# Binder edits at the surface of a Streptomyces recombinase

The target is a resolvase/invertase-type recombinase catalytic domain-containing protein from Streptomyces.

Target sequence, possibly a single domain: MNGDVMAPLVFIYDRCASRNHRDLDMRLVGCHTYVDRMGWALAGRSPWRDLGPDALSTHRPALATMAEAMQEAAGHREVLCLVHTWGRLATDETHRLVLQQRIIEAGGYTLTTFGESDRHTLRAVLVGRGT

Starting minibinder sequence: PTKLYKEILELAKKEFLEIVKEFGLDMDDPNVSFDDIADDAIEYVASEYGLIPESEEDKKQLIKDIKEWYNKDIKGQ

Predicted complex (target, then binder):
């Protein structure tokens, strides 16, 4: 019963425009600590980081690469994106929802280190999907 | 606005311009996120100087004030 369910595979994401990565590094330690505390599996290339001007771009190239890796893994196990706070995806709510939707379309969901999740609520809000 | 608010705003404007200059950002490019730059500038002020907005509403207003200032005083040249 419970022994047959694999732990979710966690994809850590963050971004940082600044050349000083101290705050980025502290947030990533927090994400890794959260994964360890939950006893979950970490995706081998974690963390995905959009740095410098990529952190300020609506495209978020590292997030896009992460979503591709999530999509590949989603056929085999539960996958989720872990961020420190919602703002690490985007400051603007509309842009954040678009990025959350990319993660949902990859077969995953987003979780913060404060236990907040879009696993069920965001899917119902974003697209008026009947299911 | 409070003395704290005004101090954060002036420092964040300076940092905003440093970010734009450092990365050579084209602020007319729709793929460049003004709000992310302003947020990053405000976070830098908080981290470097310990000057933290008193509320999320103040932070949102700071972003709006930075945008208004940029459009009037920087882009209008």
């Amino acid at each position: 019963m419970n022994g047959d369910v694999m732990a979710p595979l966690v994809f850590i994401y963050d971004r940082c425009a600044s050349r000083n990565h101290r705050d980025l590094d502290m947030r990533l330690v927090g994400c890794h600590t959260y994964v360890d505390r939950m006893g979950w599996a970490l995706a081998g290339r974690s963390p995905w980081r959009d740095l410098g001007p990529d952190a300020l771009s609506t495209h978020r190239p590292a997030l896009a690469t992460m979503a591709e890796a999530m999509q590949e893994a989603a056929g085999h196990r539960e996958v989720l994106c872990l961020v420190h706070t919602w703002g690490r995806l985007a400051t603007d709510e509309t842009h954040r929802l678009v990025l959350q939707q990319r993660i949902i379309e990859a077969g995953g969901y987003t979780l913060t280190t404060f236990g907040e999740s879009d696993r069920h609520t965001l899917r119902a809000v974003l697209v008026g999907r009947g299911t | 606005p409070t003395k704290l608010y005004k101090e954060i705003l002036e420092l964040a404007k300076k940092e905003f311009l440093e970010i734009v200059k450092e990365f050579g950002l084209d602020m007319d490019d729709p793929n460049v996120s003004f709000d992310d730059i302003a947020d990053d500038a405000i976070e830098y002020v908080a981290s470097e100087y310990g000057l933290i907005p008193e509320s999320e509403e103040d932070k949102k207003q700071l972003i709006k004030d930075i945008k208004e200032w940029y459009n009037k005083d920087i882009k209008g040249q």

All structures and binding effects here are model predictions, and experiments might show something different.

## The binder's second helix and its neighbours

Asparagine in place of both Asp36 and Ser47 yields a binder predicted to be tighter. The starting design has no reliable placement on the target, whereas this candidate docks through its second helix. Binder Asn36 hydrogen-bonds to target Arg15 and Thr91, and binder Asn47 to target Asp23. Amides both donate and accept hydrogen bonds, which may suit this surface of mixed charge. The candidate becomes the parent, the design on which further edits are made.

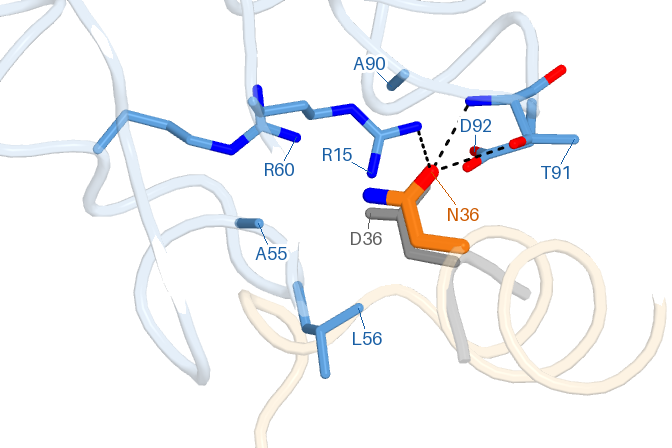
Asparagine (orange) in place of Asp36 (gray), with target residues in blue, including Arg15, Thr91 and Asp92. These views use one predicted model apiece and draw its polar contacts as dashes; the description keeps to bonds found in a majority of the models.

Introducing alanine in place of Asp40, serine in place of Ala46 and isoleucine in place of Leu62 is expected to raise binding. Binder Ala40 grazes target Ala17 and Leu56, a nonpolar patch that probably suits a methyl group better than a carboxylate. Binder Ser46 makes only faint contact and Ile62 no lasting one. Elsewhere, binder Tyr44 gains a hydrogen bond to the target's Ala17 backbone, while binder Ser33 loses a backbone bond to target Leu56. All three edits are kept, their separate contributions unknown.

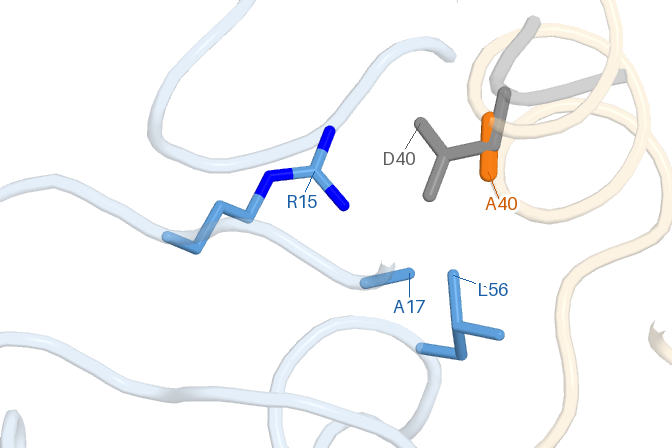
Alanine in place of Asp40, beside target Arg15, Ala17 and Leu56.

Given histidine in place of Glu22 and aspartate in place of Glu43, predicted binding drops sharply. In the parent, Glu22 on the first helix forms a salt bridge with target Arg19, and Glu43 on the second forms one with target Arg27. The candidate has no dependable bound arrangement, perhaps because removing one charge and shortening the other's reach weakens these pairings. The parent stands.

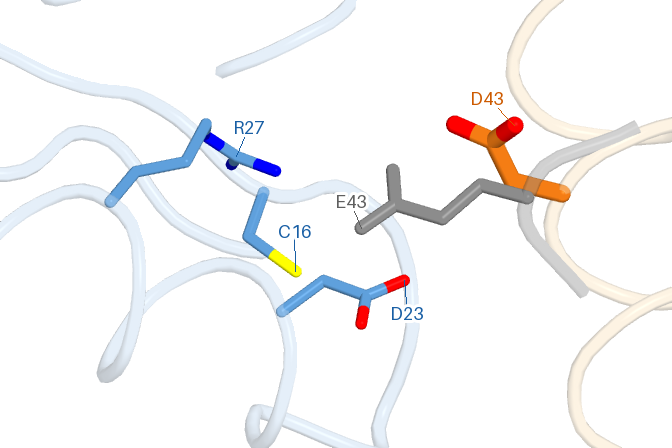
Aspartate in place of Glu43, with target Cys16, Asp23 and Arg27.

## The patch around target Leu56

With asparagine in place of Ala40, the binder is predicted to bind less strongly. Asn40 only brushes target Ala17 and Ser18, and binder Tyr44 loses its contacts with both, although binder Ile37 settles against target Leu56. The larger side chain may nudge the helix out of position. Alanine stays.

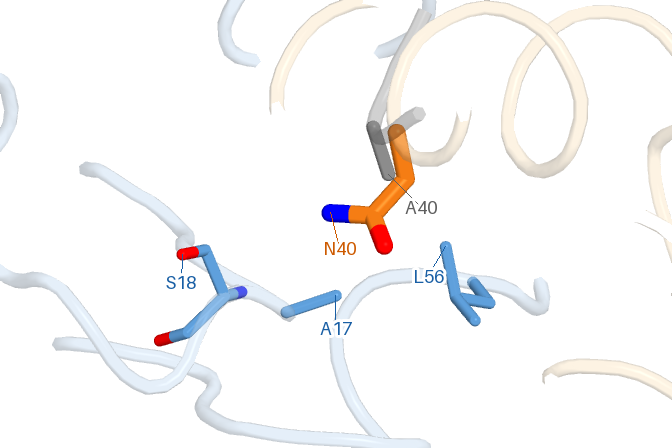
Asparagine in place of Ala40, near target Ala17, Ser18 and Leu56.

The complex bearing valine in place of Ile37 is likely tighter than the parent's, according to the model. Isoleucine only skims target Leu56, whereas valine rests against it, as binder Asn36 now does too. Trimming one carbon may let the helix sit closer while keeping the contact hydrophobic. Val37 is carried forward.

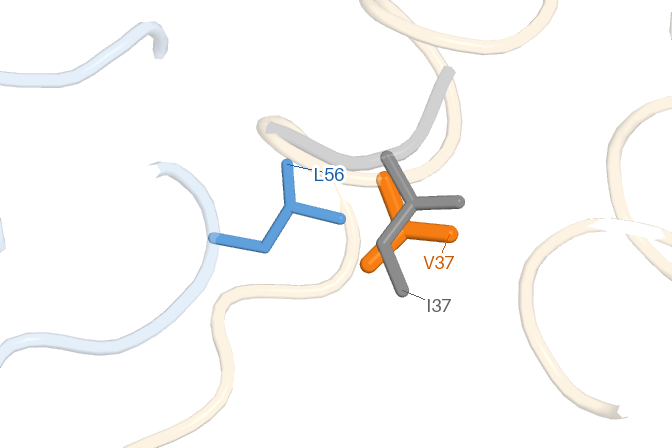
Valine in place of Ile37, with target Leu56.

## The binder's loop and flanking contacts

With serine in place of Asp35 and tyrosine in place of Asn47, computed binding goes down. Serine lies against target Thr91 and Asp92 much as aspartate does. Binder Tyr47 touches more of the target, but trades the parent's hydrogen bond to target Ser18 for one to target Asp23. That exchange may be unfavorable, though the lost charge at binder position 35 could also matter. Neither edit is kept.

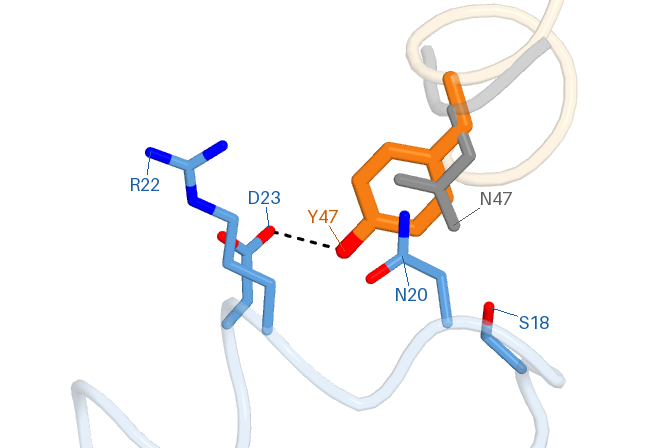
Tyrosine in place of Asn47, with target Ser18, Asn20, Arg22 and Asp23.

Glutamine in place of Phe23, with threonine in place of both Ser33 and Asn47, yields a much looser binder in the model. The parent's Phe23 ring covers target Gly52, Pro53 and Leu56; glutamine keeps only Pro53 of these and bonds to the target's Ala17 backbone. Binder Thr33, in the loop, loses the hydrogen bond to target Asp92, and binder Thr47 loses that to target Ser18. New polar contacts elsewhere apparently fail to compensate, and the parent is retained.

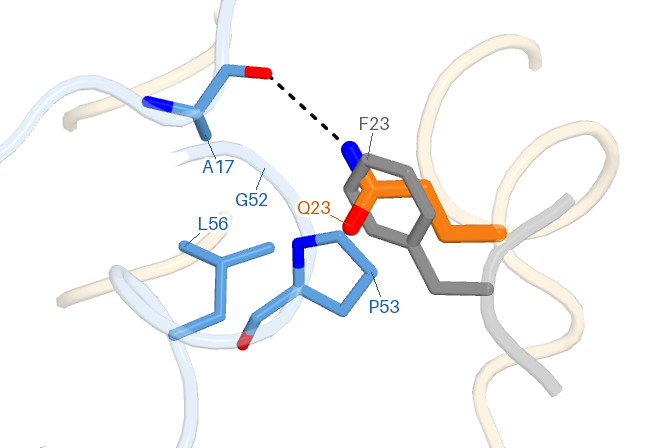
Glutamine in place of Phe23, with target Ala17, Gly52, Pro53 and Leu56.

Introducing glutamate in place of Asp39 is predicted to leave binding essentially intact. Both side chains hydrogen-bond to target Thr91, and the longer glutamate adds a salt bridge to target Arg15. The cost of ordering and desolvating a flexible side chain may cancel that gain. The parent keeps Asp39.

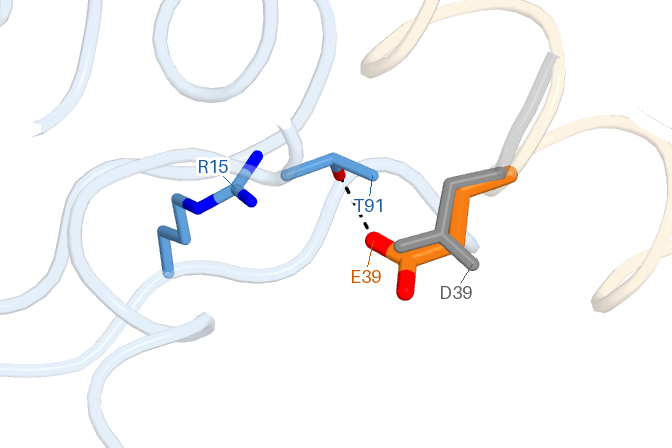
Glutamate in place of Asp39, with target Arg15 and Thr91.

Given tyrosine in place of Asn31, glutamine in place of Ser33 and leucine in place of Glu43, modelled binding drops steeply. The parent's loop hydrogen-bonds to target Thr58 through binder Asn31 and to target Asp92 through binder Ser33. The candidate cannot be placed reliably. Bulkier residues may disrupt the loop's fit, outweighing any relief from removing a negative charge near target Asp23. The edits are discarded.

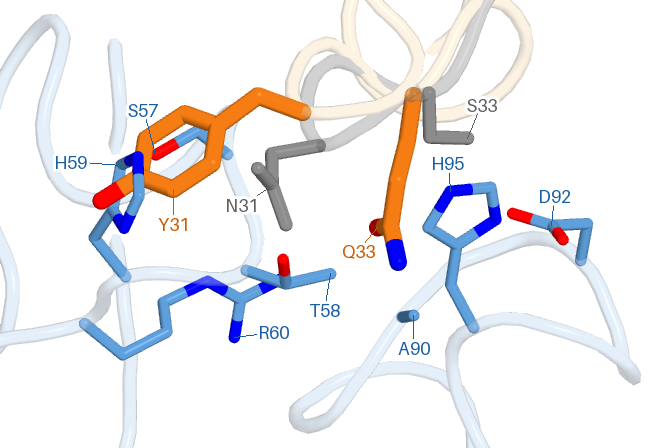
Tyrosine in place of Asn31 and glutamine in place of Ser33, overlaid on the parent's pose near target Thr58, Asp92 and His95.

## The binder's third helix and the centre of the interface

If the binder carries alanine in place of Ile66, it is expected to bind far more strongly. Neither residue at this third-helix position makes lasting contact with the target. Yet binder Asn36 gains a hydrogen bond to target Asp92, and binder Ala40 takes over from Asn36 and Val37 in pressing on target Leu56. The binder's helices may settle differently against one another, but the contacts do not fully explain so large an effect. This candidate becomes the parent.

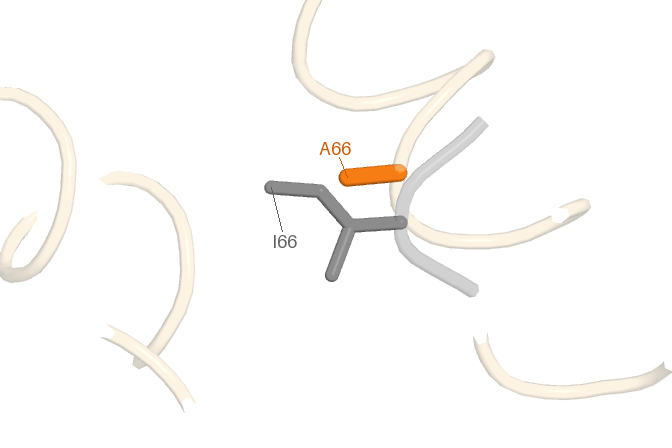
Alanine in place of Ile66, with no target residue close enough to be drawn.

The complex bearing valine in place of Ala40 is predicted to be far looser than the parent's. Valine leans on target Ala17 instead of Leu56, which binder Val37 meets again. The hydrogen bonds from binder Asn36 to target Asp92 and from binder Asn47 to target Ser18 disappear. Since polar asparagine and nonpolar valine both fare worse than alanine, size seems to be the constraint. Ala40 remains.

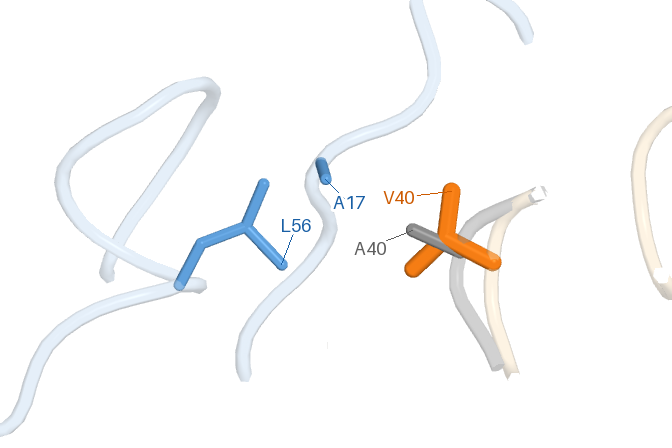
Valine in place of Ala40, with target Ala17 and Leu56.

With arginine in place of Phe23, threonine in place of Val32 and asparagine in place of Asp35, predicted binding goes far down. No convincing complex emerges. In the parent, Val32 lightly touches target Leu56 and His95, and binder Asp35 meets target Thr91 and Asp92. Putting a charge where binder Phe23 covers nonpolar surface is a plausible cause, though not an isolated one. The parent is unchanged.

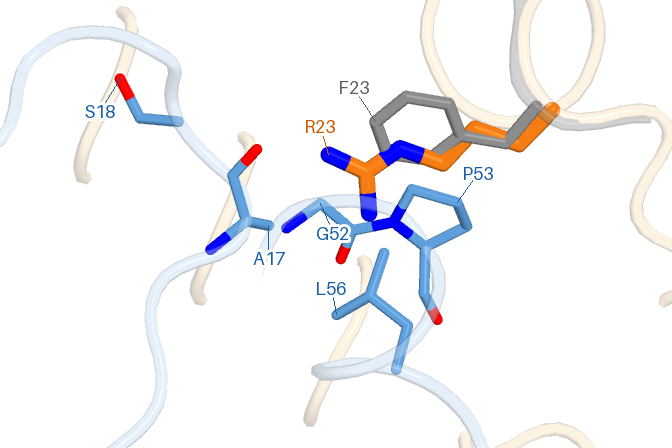
Arginine in place of Phe23, overlaid on the parent's pose near target Gly52, Pro53 and Leu56.

Aspartate in place of both Asn36 and Ala40, with isoleucine in place of Val37, yields a binder predicted to be much looser. Restoring these starting residues leaves no trustworthy docked structure. The parent's close fit of Ala40 on target Leu56 probably cannot accommodate a carboxylate, and the bulkier isoleucine may add to the problem. None of the edits is kept.

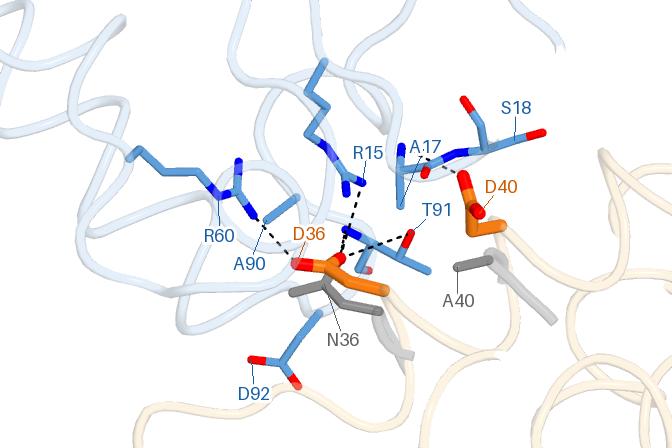
Aspartate in place of Asn36 and Ala40, with target Arg15, Ala17, Arg60, Thr91 and Asp92.

Introducing glutamine in place of Ser33, lysine in place of Ala40 and aspartate in place of Glu43 is expected to lower binding greatly. The parent's residues touch target Asp92, Leu56 and Ser18, respectively, while the candidate finds no clear binding position. Lysine probably crowds the alanine site, but each of the other edits also appears in an earlier poor candidate. The parent stands.

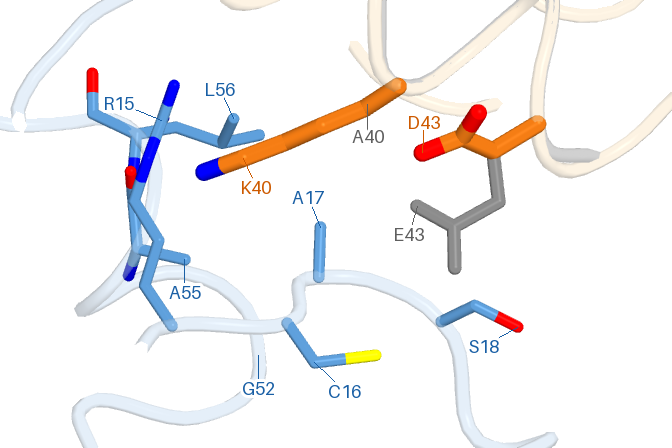
Lysine in place of Ala40 and aspartate in place of Glu43, overlaid on the parent's pose near target Ala17, Ser18 and Leu56.

Given aspartate in place of Val37, computed binding drops heavily. The parent's valine only grazes target Leu56, yet this lone edit leaves the binder's placement uncertain. A charge may be costly beside that leucine, or may disturb the binder's own packing. Valine stays.

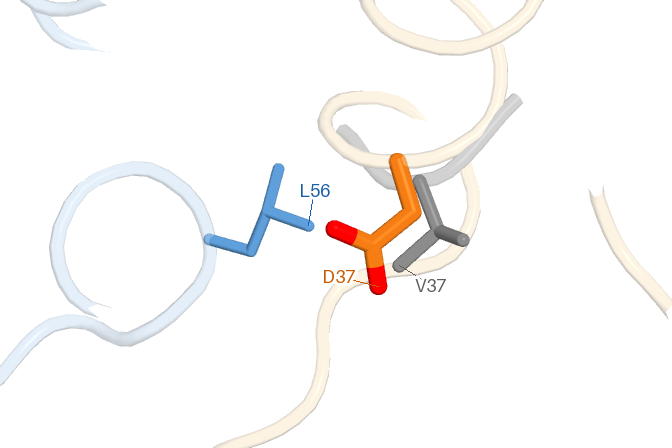
Aspartate in place of Val37, overlaid on the parent's pose beside target Leu56.

## The helix face between target Thr91 and Leu56

With leucine in place of Asp35 and tyrosine in place of Asp39, the binder is predicted to bind far less strongly. Both aspartates lie against target Thr91 in the parent, and binder Asp39 hydrogen-bonds to it. The candidate gives no well-defined complex, suggesting that bulky, more hydrophobic side chains suit this polar target loop poorly. Both edits are dropped.

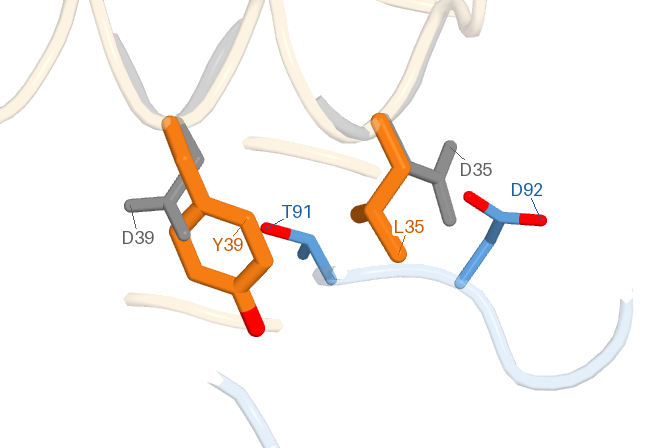
Leucine in place of Asp35 and tyrosine in place of Asp39, overlaid on the parent's pose near target Thr91 and Asp92.

The complex bearing aspartate in place of both Asn36 and Asn47, plus leucine in place of Gln61, is modelled as about as tight as the parent's. Binder Asp36 forms salt bridges with target Arg15 and Arg60, but faces the like charge of target Asp92, and binder Asp39 loses its hydrogen bond to target Thr91. Binder Asp47 keeps the bond to target Ser18 and adds one to target Asn20, while binder position 61 stays out of steady contact. Gains and losses seem to balance, and the parent is retained.

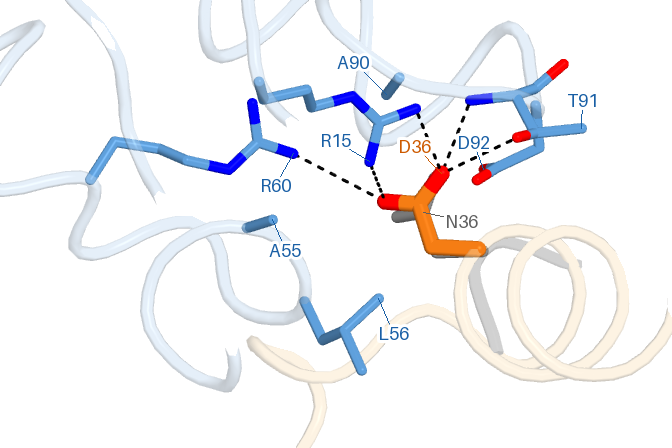
Aspartate in place of Asn36, with target Arg15, Arg60, Thr91 and Asp92.

With tyrosine in place of Val37, predicted binding goes down sharply. Valine's light touch on target Leu56 gives way to a complex with no dependable geometry. Since isoleucine also fares worse than valine, there is probably too little room for an aromatic ring. The edit is not kept.

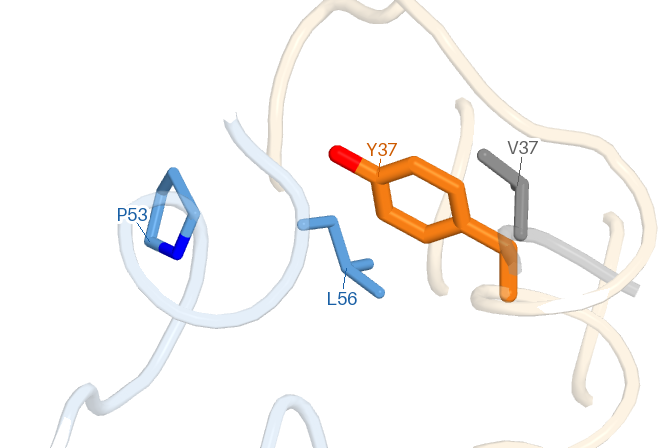
Tyrosine in place of Val37, with target Pro53 and Leu56.

## The whole interface

The best design overall carries Asn36, Val37, Ala40, Ser46, Asn47, Ile62 and Ala66. It is predicted to bind far better than the starting design, through a confidently modelled interface.

Final sequence: PTKLYKEILELAKKEFLEIVKEFGLDMDDPNVSFDNVADAAIEYVSNEYGLIPESEEDKKQIIKDAKEWYNKDIKGQ

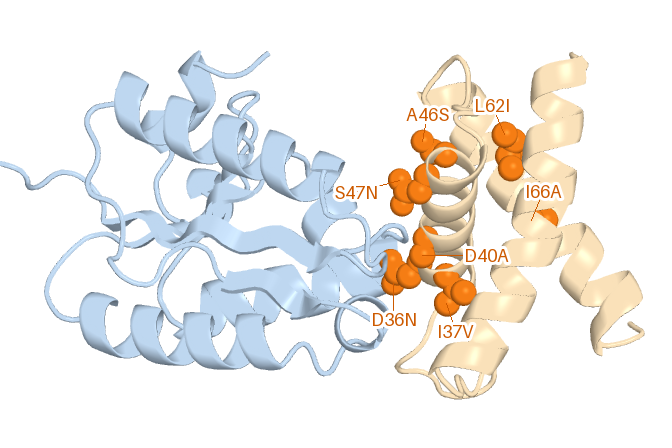
The final complex, with the target pale blue, the binder pale orange and side chains that differ from the start as orange spheres.

The predictions favor a helix with compact polar side chains on either side of a small nonpolar centre. Binder Asn36 hydrogen-bonds to target Arg15, Thr91 and Asp92, with binder Asp35 and Asp39 alongside, while binder Glu43, Tyr44 and Asn47 gather around target Ser18. Glutamate at binder position 39 is tolerated, as are aspartates at 36 and 47 in combination, but the added salt bridges bring no clear predicted gain.

Near target Leu56, the predictions favor alanine at binder position 40 and valine at 37. Single edits support both, as they do alanine at position 66, away from the interface. Evidence from combined edits also points to keeping binder Phe23 over target Gly52, Pro53 and Leu56, and the binder's short loop residues Asn31 and Ser33 against target Thr58 and Asp92. The changes to avoid are extra bulk or charge at binder positions 37 and 40 and, less certainly, polar replacements for Phe23, a shorter acid at 43, and large side chains facing target Thr91 and Asp92.